# Fitting a minibinder to the copper chaperone CopZ

A histidine lies between the two metal-binding cysteines of CopZ, a copper chaperone from Bacillales. It marks one end of the surface considered here, which extends across two helices bearing several glutamates. The binder is a helical miniprotein of 84 residues.

Target sequence: MKTETLQVKGMSCGHCVNSVESAVKEAGGAAKVDLSAGKVTVEYDEAKLSLQSIKEAIEEQGYDVV

Starting binder sequence: SEFMRRARQAAITARFAVEDGDYEHVGRIARFRAERRSREQLRMFYIELAKELGPRYAALIYKYAENPDRVEEFVRDFIRLARQ

The predicted pose of the binder on its target:
Amino acid sequence: MKTETLQVKGMSCGHCVNSVESAVKEAGGAAKVDLSAGKVTVEYDEAKLSLQSIKEAIEEQGYDVV
Amino acid sequence: SEFMRRARQAAITARFAVEDGDYEHVGRIARFRAERRSREQLRMFYIELAKELGPRYAALIYKYAENPDRVEEFVRDFIRLARQ
Repeated sequence: MKTETLQVKGMSCGHCVNSVESAVKEAGGAAKVDLSAGKVTVEYDEAKLSLQSIKEAIEEQGYDVV
Repeated sequence: SEFMRRARQAAITARFAVEDGDYEHVGRIARFRAERRSREQLRMFYIELAKELGPRYAALIYKYAENPDRVEEFVRDFIRLARQ
């Protein structure tokens, strides 16, 4: 299991939290959103899932992962 | 299927964006998917999007589901319709 904190732009509303957390869960990881800081902390099994796949899951929701 | 669930999730995110008046966010979702997804996956997204956004947008969205490579035209037409 690996934990990474990502900078994410474009998260401006409360619905963004659910969108991001659900998208990462569907990809196979877990996420917690800090909306005020613009950060997403992800946890994933790096033997099964890449960080890039998690970034794409977030970007797919219309957000920009720095 | 995984790609079906991801398309539905993206459509739900788009619905929330519309409810907030952030029509540009719908464009960002569509553009990302057009760049990185197969034609069939993008078509599935448009179908789910039409279901989420309802009858005001459905005819426009279904038109572009048949031609999903025309994403910039979709975004232009969608935002114009949303602001009427």

All structures and effects on binding are a computer model's estimates, presumably reasonable but not measured.

At the start, the binder's first helix sets Arg5 against target Glu26, Arg6 against Glu60, Gln9 against Ser22 and Phe16 against His15, while its Thr13 hydrogen-bonds to target Ser19 and Gln61. From the second helix, His25, Ile29, Phe32, Arg33 and Arg37 meet the target between Glu56 and Tyr63. Each mutant is made from the current lead, the best binder so far, and compared with it.

## Arginine 6 to tyrosine, arginine 28 to lysine, arginine 37 to glutamate

Together these mutations seem to hurt predicted binding severely, and the starting design remains the lead. There, binder Arg6 and Arg37 both form salt bridges with target Glu60, Arg6 also rests on target Ala57, and Arg28 grazes target Gly62. The mutant cannot be placed reliably on CopZ. Removing positive charges near Glu60 and adding a negative one is a plausible cause, although no single mutation can be blamed.

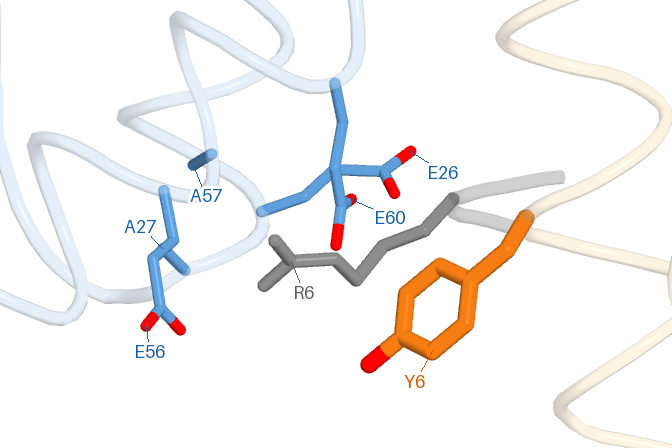
Arginine 6 to tyrosine, with the old side chain gray, the new one orange, and target residues including Ala57 and Glu60 blue. These views use one predicted model apiece and draw its polar contacts as dashes; a bond that most other predictions lack is treated as absent in the text.

## Histidine 25 to tyrosine

This mutation renders the binder less potent in the prediction and is dropped. Like the histidine, Tyr25 hydrogen-bonds to the backbone of target Gln61 and lies against Gly62 and Tyr63. It adds packing on Gln61, and binder Arg33 gains a bond to the target's Glu60 backbone. On the first helix, however, Gln9 loses target Ser22 and Thr13 loses target Ser19, suggesting that the larger ring fits at that helix's expense.

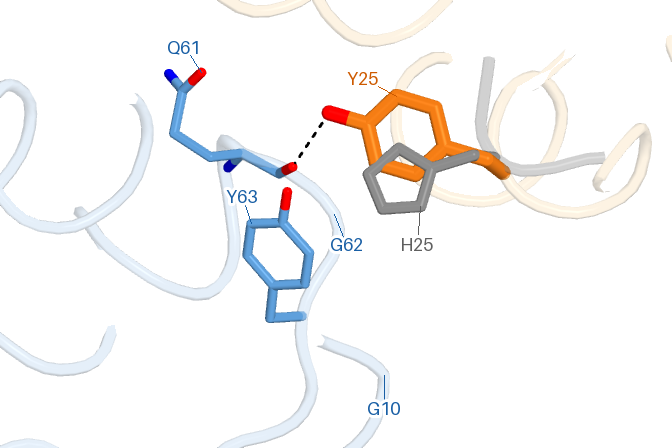
Histidine 25 to tyrosine, beside target Gln61, Gly62 and Tyr63.

## Glutamine 9 to arginine

With arginine at position 9, computed binding comes out stronger, and this mutant becomes the current lead. The glutamine simply rests on target Ser22. Arginine lies along Ser22, Ala23 and Gln61 and forms a salt bridge with Glu26, which binder Arg5 gives up. The advantage probably comes from combining broader packing and a complementary charge in one long side chain.

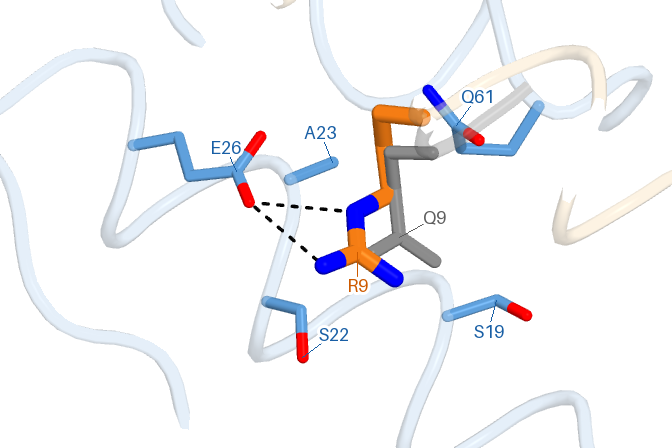
Glutamine 9 to arginine, among target Ser22, Ala23, Glu26 and Gln61.

## Arginine 6 to glutamine

The Gln6 mutant has lower predicted affinity than the current lead, so Arg6 stays. From the first helix, the arginine both presses against target Glu60 and pairs with its charge, whereas the shorter, neutral glutamine scarcely reaches it. This isolated change suggests that the pairing with Glu60 matters.

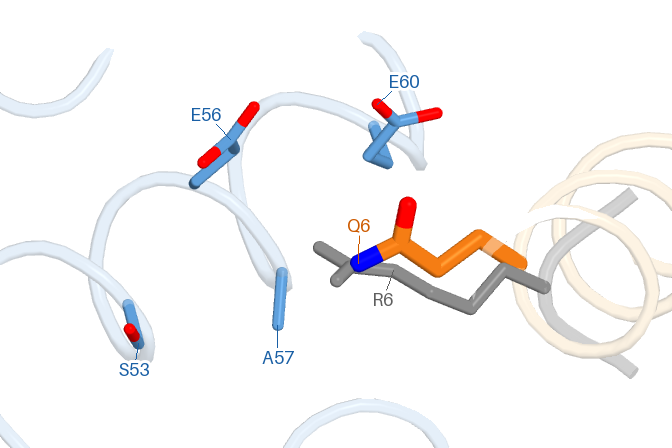
Arginine 6 to glutamine, near target Glu56, Ala57 and Glu60.

## Phenylalanine 32 to leucine

Leucine here seems not to matter for predicted binding and is not adopted. Either side chain reaches from the second helix to lie against target Glu59 and Glu60, so this contact apparently needs no aromatic ring.

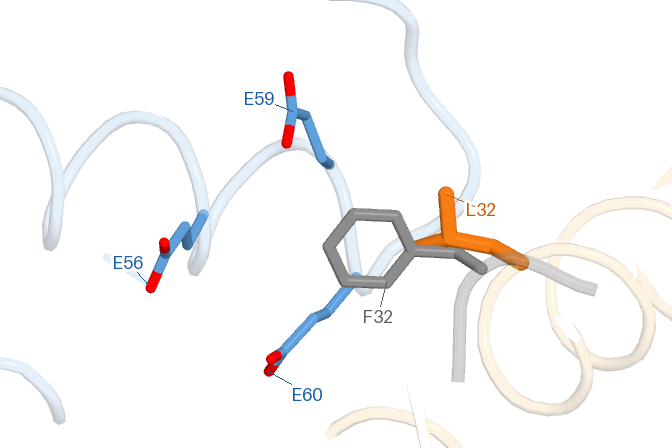
Phenylalanine 32 to leucine, facing target Glu56, Glu59 and Glu60.

## Arginine 9 to tyrosine

Tyrosine at position 9 is predicted to render the binder far less potent, and the lead keeps Arg9. The ring touches target Glu26 but provides neither the salt bridge to it nor the packing on Ser22, Ala23 and Gln61. A rigid, uncharged side chain seems poorly matched to this polar patch.

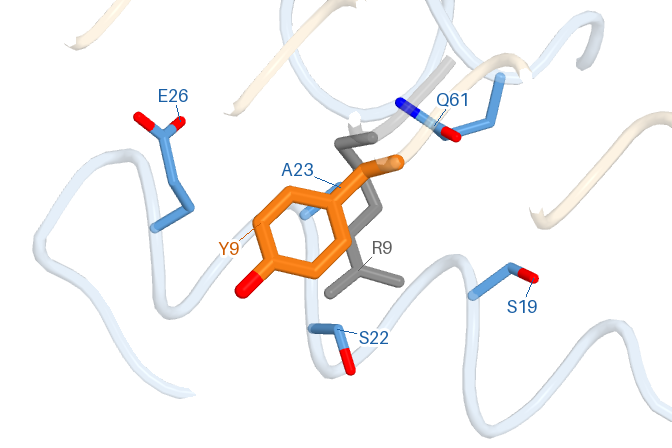
Arginine 9 to tyrosine, with target Ser22, Ala23, Glu26 and Gln61.

## Phenylalanine 32 to arginine, arginine 37 to tyrosine, glutamine 41 to glutamate

With these three mutations, modelled binding comes out about equal to that of the current lead, and none is kept. Position 32 exchanges packing on target Glu59 and Glu60 for a salt bridge with Asp64 and a hydrogen bond to the Tyr63 backbone. Binder Tyr37 replaces a salt bridge to target Glu60 with a hydrogen bond and packing, while binder Arg36 takes up that bridge and leans on target Glu56. Position 41, on the third helix, has no lasting target contact in either form. Gains and losses may cancel.

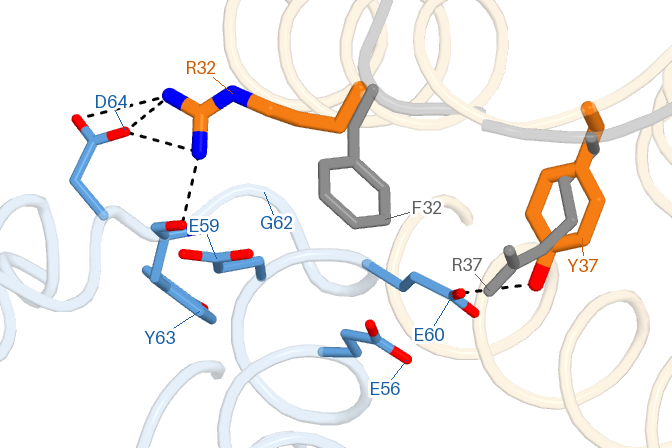
Phenylalanine 32 to arginine and arginine 37 to tyrosine, with target Glu56, Glu59, Glu60, Tyr63 and Asp64.

## Arginine 33 to methionine

The Met33 mutant has higher predicted affinity and becomes the current lead, retaining Arg9. Methionine gives up a salt bridge with target Glu60 and packs against that residue instead. Nearby on the second helix, Arg36 and Arg37 gain salt bridges with target Glu56, and Arg28 bonds to the backbone of target Gly62. Since binder Arg6 and Arg37 already pair with Glu60, Arg33 may be surplus charge whose removal lets its neighbours settle more favorably.

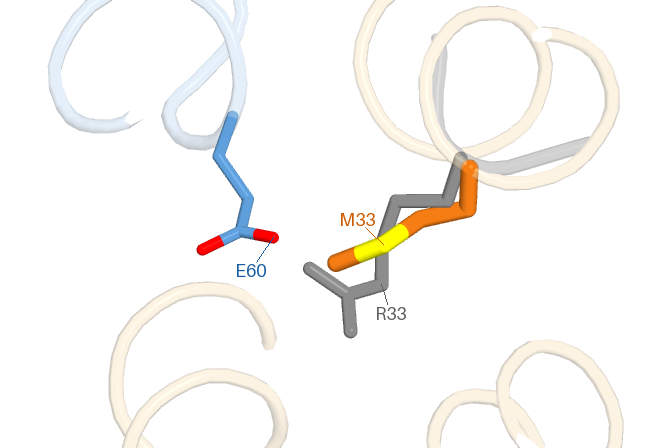
Arginine 33 to methionine, beside target Glu60.

## Arginine 37 to tyrosine

Made alone, this mutation seems to hurt predicted binding, and Arg37 stays. Its salt bridges with target Glu56 and Glu60 give way to a hydrogen bond and packing on Glu60 only, and binder Met33 loses its contact with that glutamate. Charge appears valuable here. The earlier triple mutant may tolerate Tyr37 because other arginines compensate.

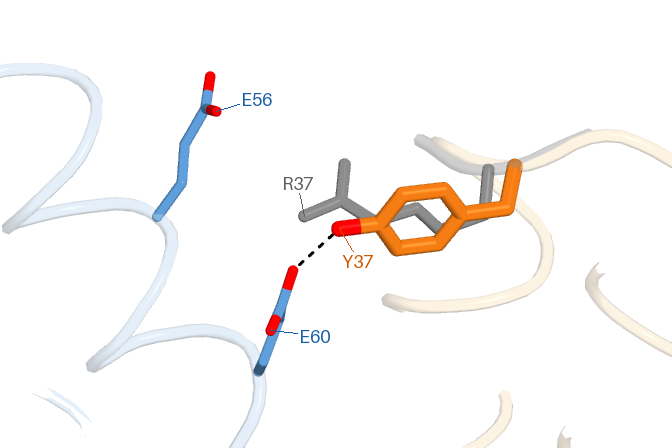
Arginine 37 to tyrosine, facing target Glu56 and Glu60.

## Glutamate 35 to arginine

This charge reversal renders the binder neither more nor less potent in the model and is left out. Neither residue makes sustained contact with CopZ from this second-helix position. Positive charge seems to offer little without a partner in reach.

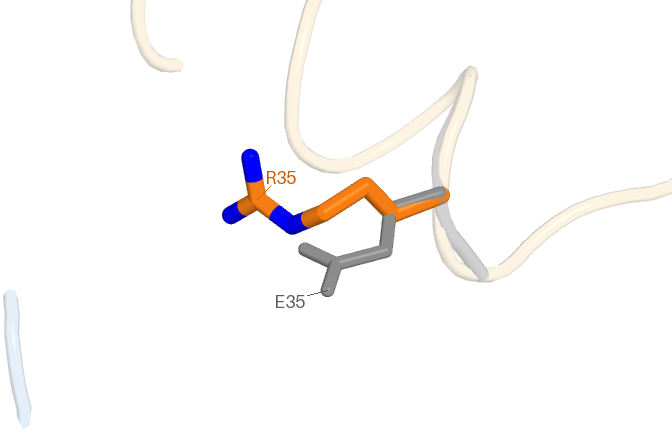
Glutamate 35 to arginine, with no target residue near enough to be drawn.

## Arginine 9 to lysine

With lysine at position 9, predicted binding comes out level with the current lead, which keeps arginine. Lys9 rests on target Glu26 without arginine's salt bridge or its contact with Ser22, but binder Arg5 recovers its own bridge to Glu26. That compensation may explain why a flexible, basic replacement is tolerated where tyrosine is not.

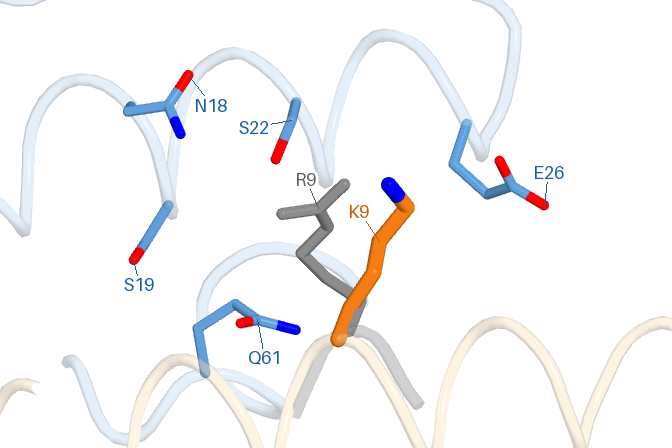
Arginine 9 to lysine, near target Ser22, Glu26 and Gln61.

## Phenylalanine 16 to glutamine

The Gln16 mutant has a computed affinity similar to the lead's and is not retained. Glutamine preserves the first helix's contact with target His15 and adds a hydrogen bond to Ser19. Such a bond may gain little when water can satisfy the same groups.

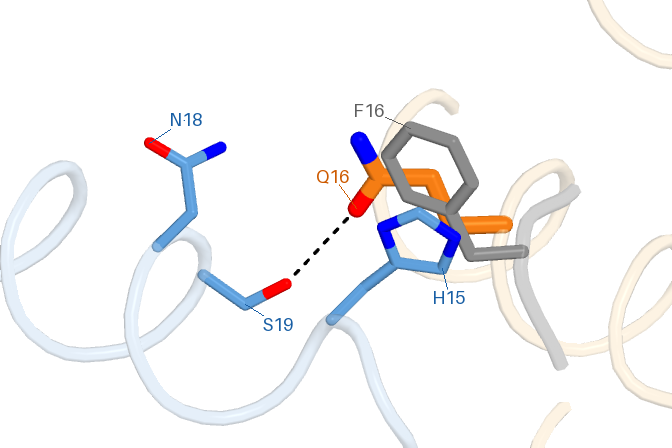
Phenylalanine 16 to glutamine, with target His15, Asn18 and Ser19.

## Phenylalanine 16 to asparagine

Asparagine seems to make no difference to predicted binding, and the lead is unchanged. Although smaller and more polar than phenylalanine, it still lies against target His15, which suggests that ring-to-ring contact is dispensable.

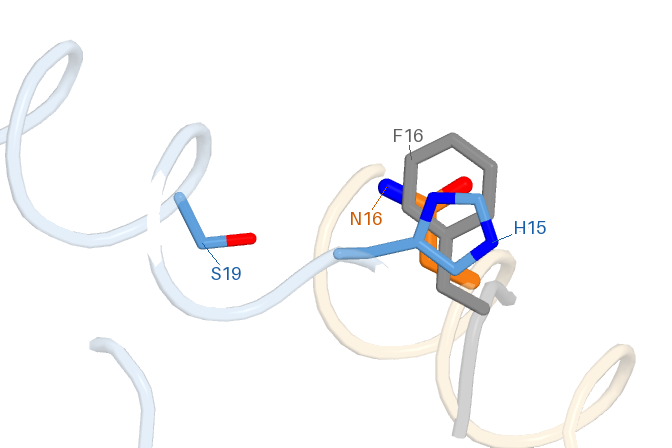
Phenylalanine 16 to asparagine, beside target His15 and Ser19.

## Alanine 10 to valine

Valine is expected to leave the binder about as potent as before, so Ala10 stays. This first-helix alanine only brushes target Glu60 and Gln61. Valine makes fuller contact with Glu60, but binder Thr13 loses its packing on Gln61, in what may be an even exchange.

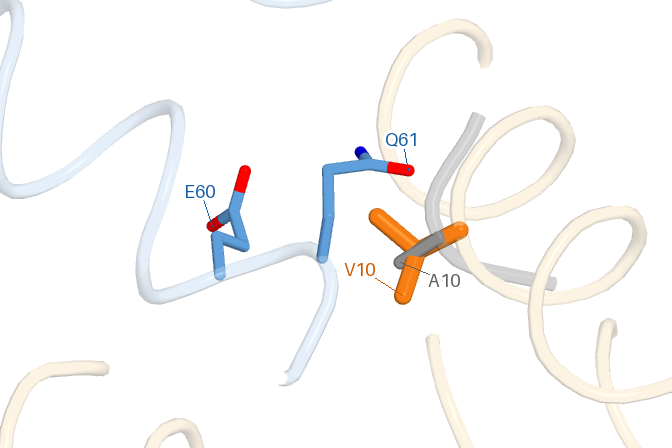
Alanine 10 to valine, next to target Glu60 and Gln61.

## Phenylalanine 16 to serine

With serine at position 16, modelled binding comes out about the same, and the mutation is not carried forward. Serine still touches target His15, and its small size may admit its neighbours: binder Ala17 now meets that histidine, and Asp20 bonds to its backbone. Farther away, binder Arg9 gains contact with target Gln61, while binder Arg28 loses its bond to target Gly62.

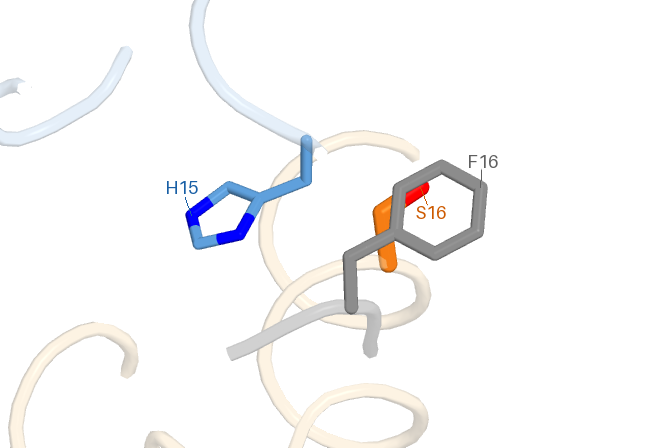
Phenylalanine 16 to serine, beside target His15.

## Histidine 25 to glutamine

The Gln25 mutant shows similar predicted affinity, and His25 remains. Glutamine keeps the bond to the target's Gln61 backbone and the packing on Tyr63, loses Gly62, and adds hydrogen bonds to His15 and Tyr63. Binder Asp20 also bonds to target His15, but binder Arg37 loses its bridge to target Glu56. Unlike tyrosine, glutamine seems to fit without disturbing the first helix's hold.

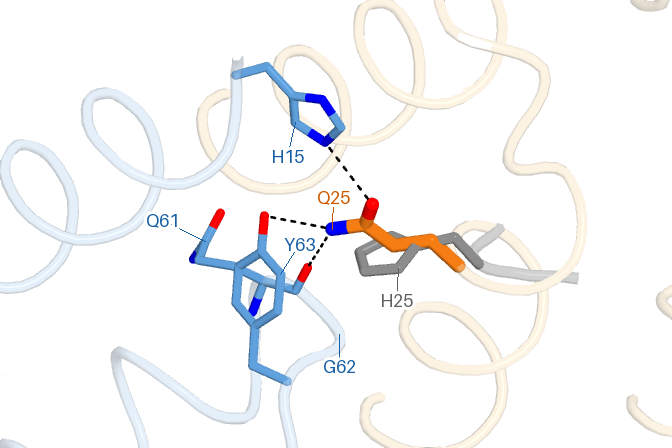
Histidine 25 to glutamine, among target His15, Gln61, Gly62 and Tyr63.

## Phenylalanine 16 to aspartate, aspartate 20 to glutamate, phenylalanine 32 to tyrosine

This combination seems to help predicted binding, and all three mutations enter the current lead. Binder Asp16 maintains contact with target His15. Where Asp20 only skims target Cys13 and His15, the longer Glu20 lies against the histidine and bonds to its backbone. Binder Tyr32 keeps the packing on target Glu59 and Glu60, loses Glu56, and adds a hydrogen bond to Glu59.

Elsewhere, binder Arg9 gains contact with target Gln61, while Arg28 and Arg36 lose their links to target Gly62 and Glu56, respectively. The new hydrogen bonds may account for the improvement, but the mutations' separate shares are unknown.

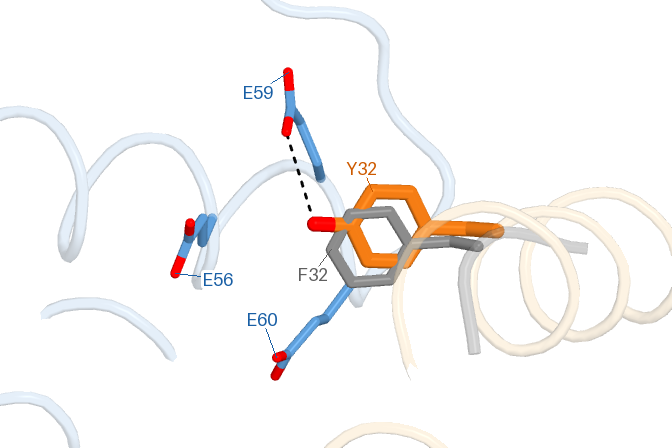
Phenylalanine 32 to tyrosine, facing target Glu56, Glu59 and Glu60.

## Glutamate 20 to leucine

Leucine renders the binder no more or less potent in the prediction, and Glu20 stays. Leu20 rests on target His15 but cannot hydrogen-bond through its side chain. The glutamate's bond to the His15 backbone therefore appears replaceable, perhaps by nonpolar contact.

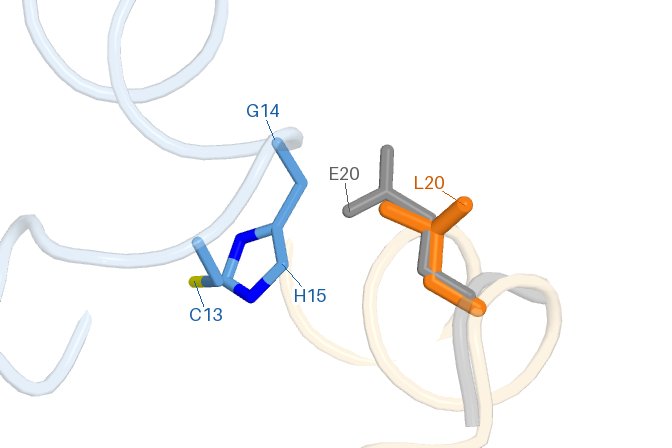
Glutamate 20 to leucine, near target Cys13, Gly14 and His15.

## The resulting design

The best design overall carries glutamine 9 to arginine, phenylalanine 16 to aspartate, aspartate 20 to glutamate, phenylalanine 32 to tyrosine and arginine 33 to methionine. Its predicted binding is far better than that of the starting design, and its interface is modelled with confidence.

Final binder sequence: SEFMRRARRAAITARDAVEEGDYEHVGRIARYMAERRSREQLRMFYIELAKELGPRYAALIYKYAENPDRVEEFVRDFIRLARQ

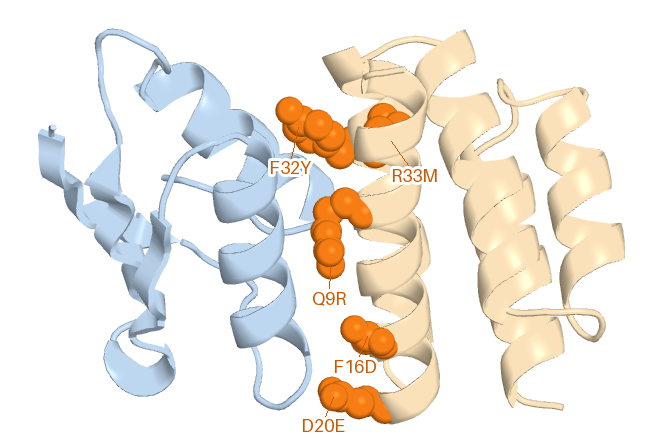
The whole final complex, with the target pale blue, the binder pale orange, and side chains that differ from the start as orange spheres.

## What CopZ asks of a binder

The predictions favor long, basic side chains placed directly against the target's glutamates: binder Arg6 at Glu60, Arg37 between Glu56 and Glu60, and arginine or lysine at position 9, alongside Arg5, at Glu26. At binder position 33, where other arginines already serve Glu60, they prefer methionine's packing to another charge.

In the middle of the site, binder Thr13 bonds to target Ser19 and Gln61, and binder Ile29 covers Gln61, although neither is tested by mutation. Binder position 25 suits a moderately sized hydrogen-bond donor, histidine or glutamine, directed at the Gln61 backbone. Binder positions 16 and 20, around target His15, and position 32, over target Glu59 and Glu60, accept varied chemistry, with Asp16, Glu20 and Tyr32 favored as a set.

The predictions argue against tyrosine at binder positions 9 and 25, and against removing the positive charge at 6 or 37 without compensation. They show little return from charge added away from the interface, or from a new contact that displaces an existing one.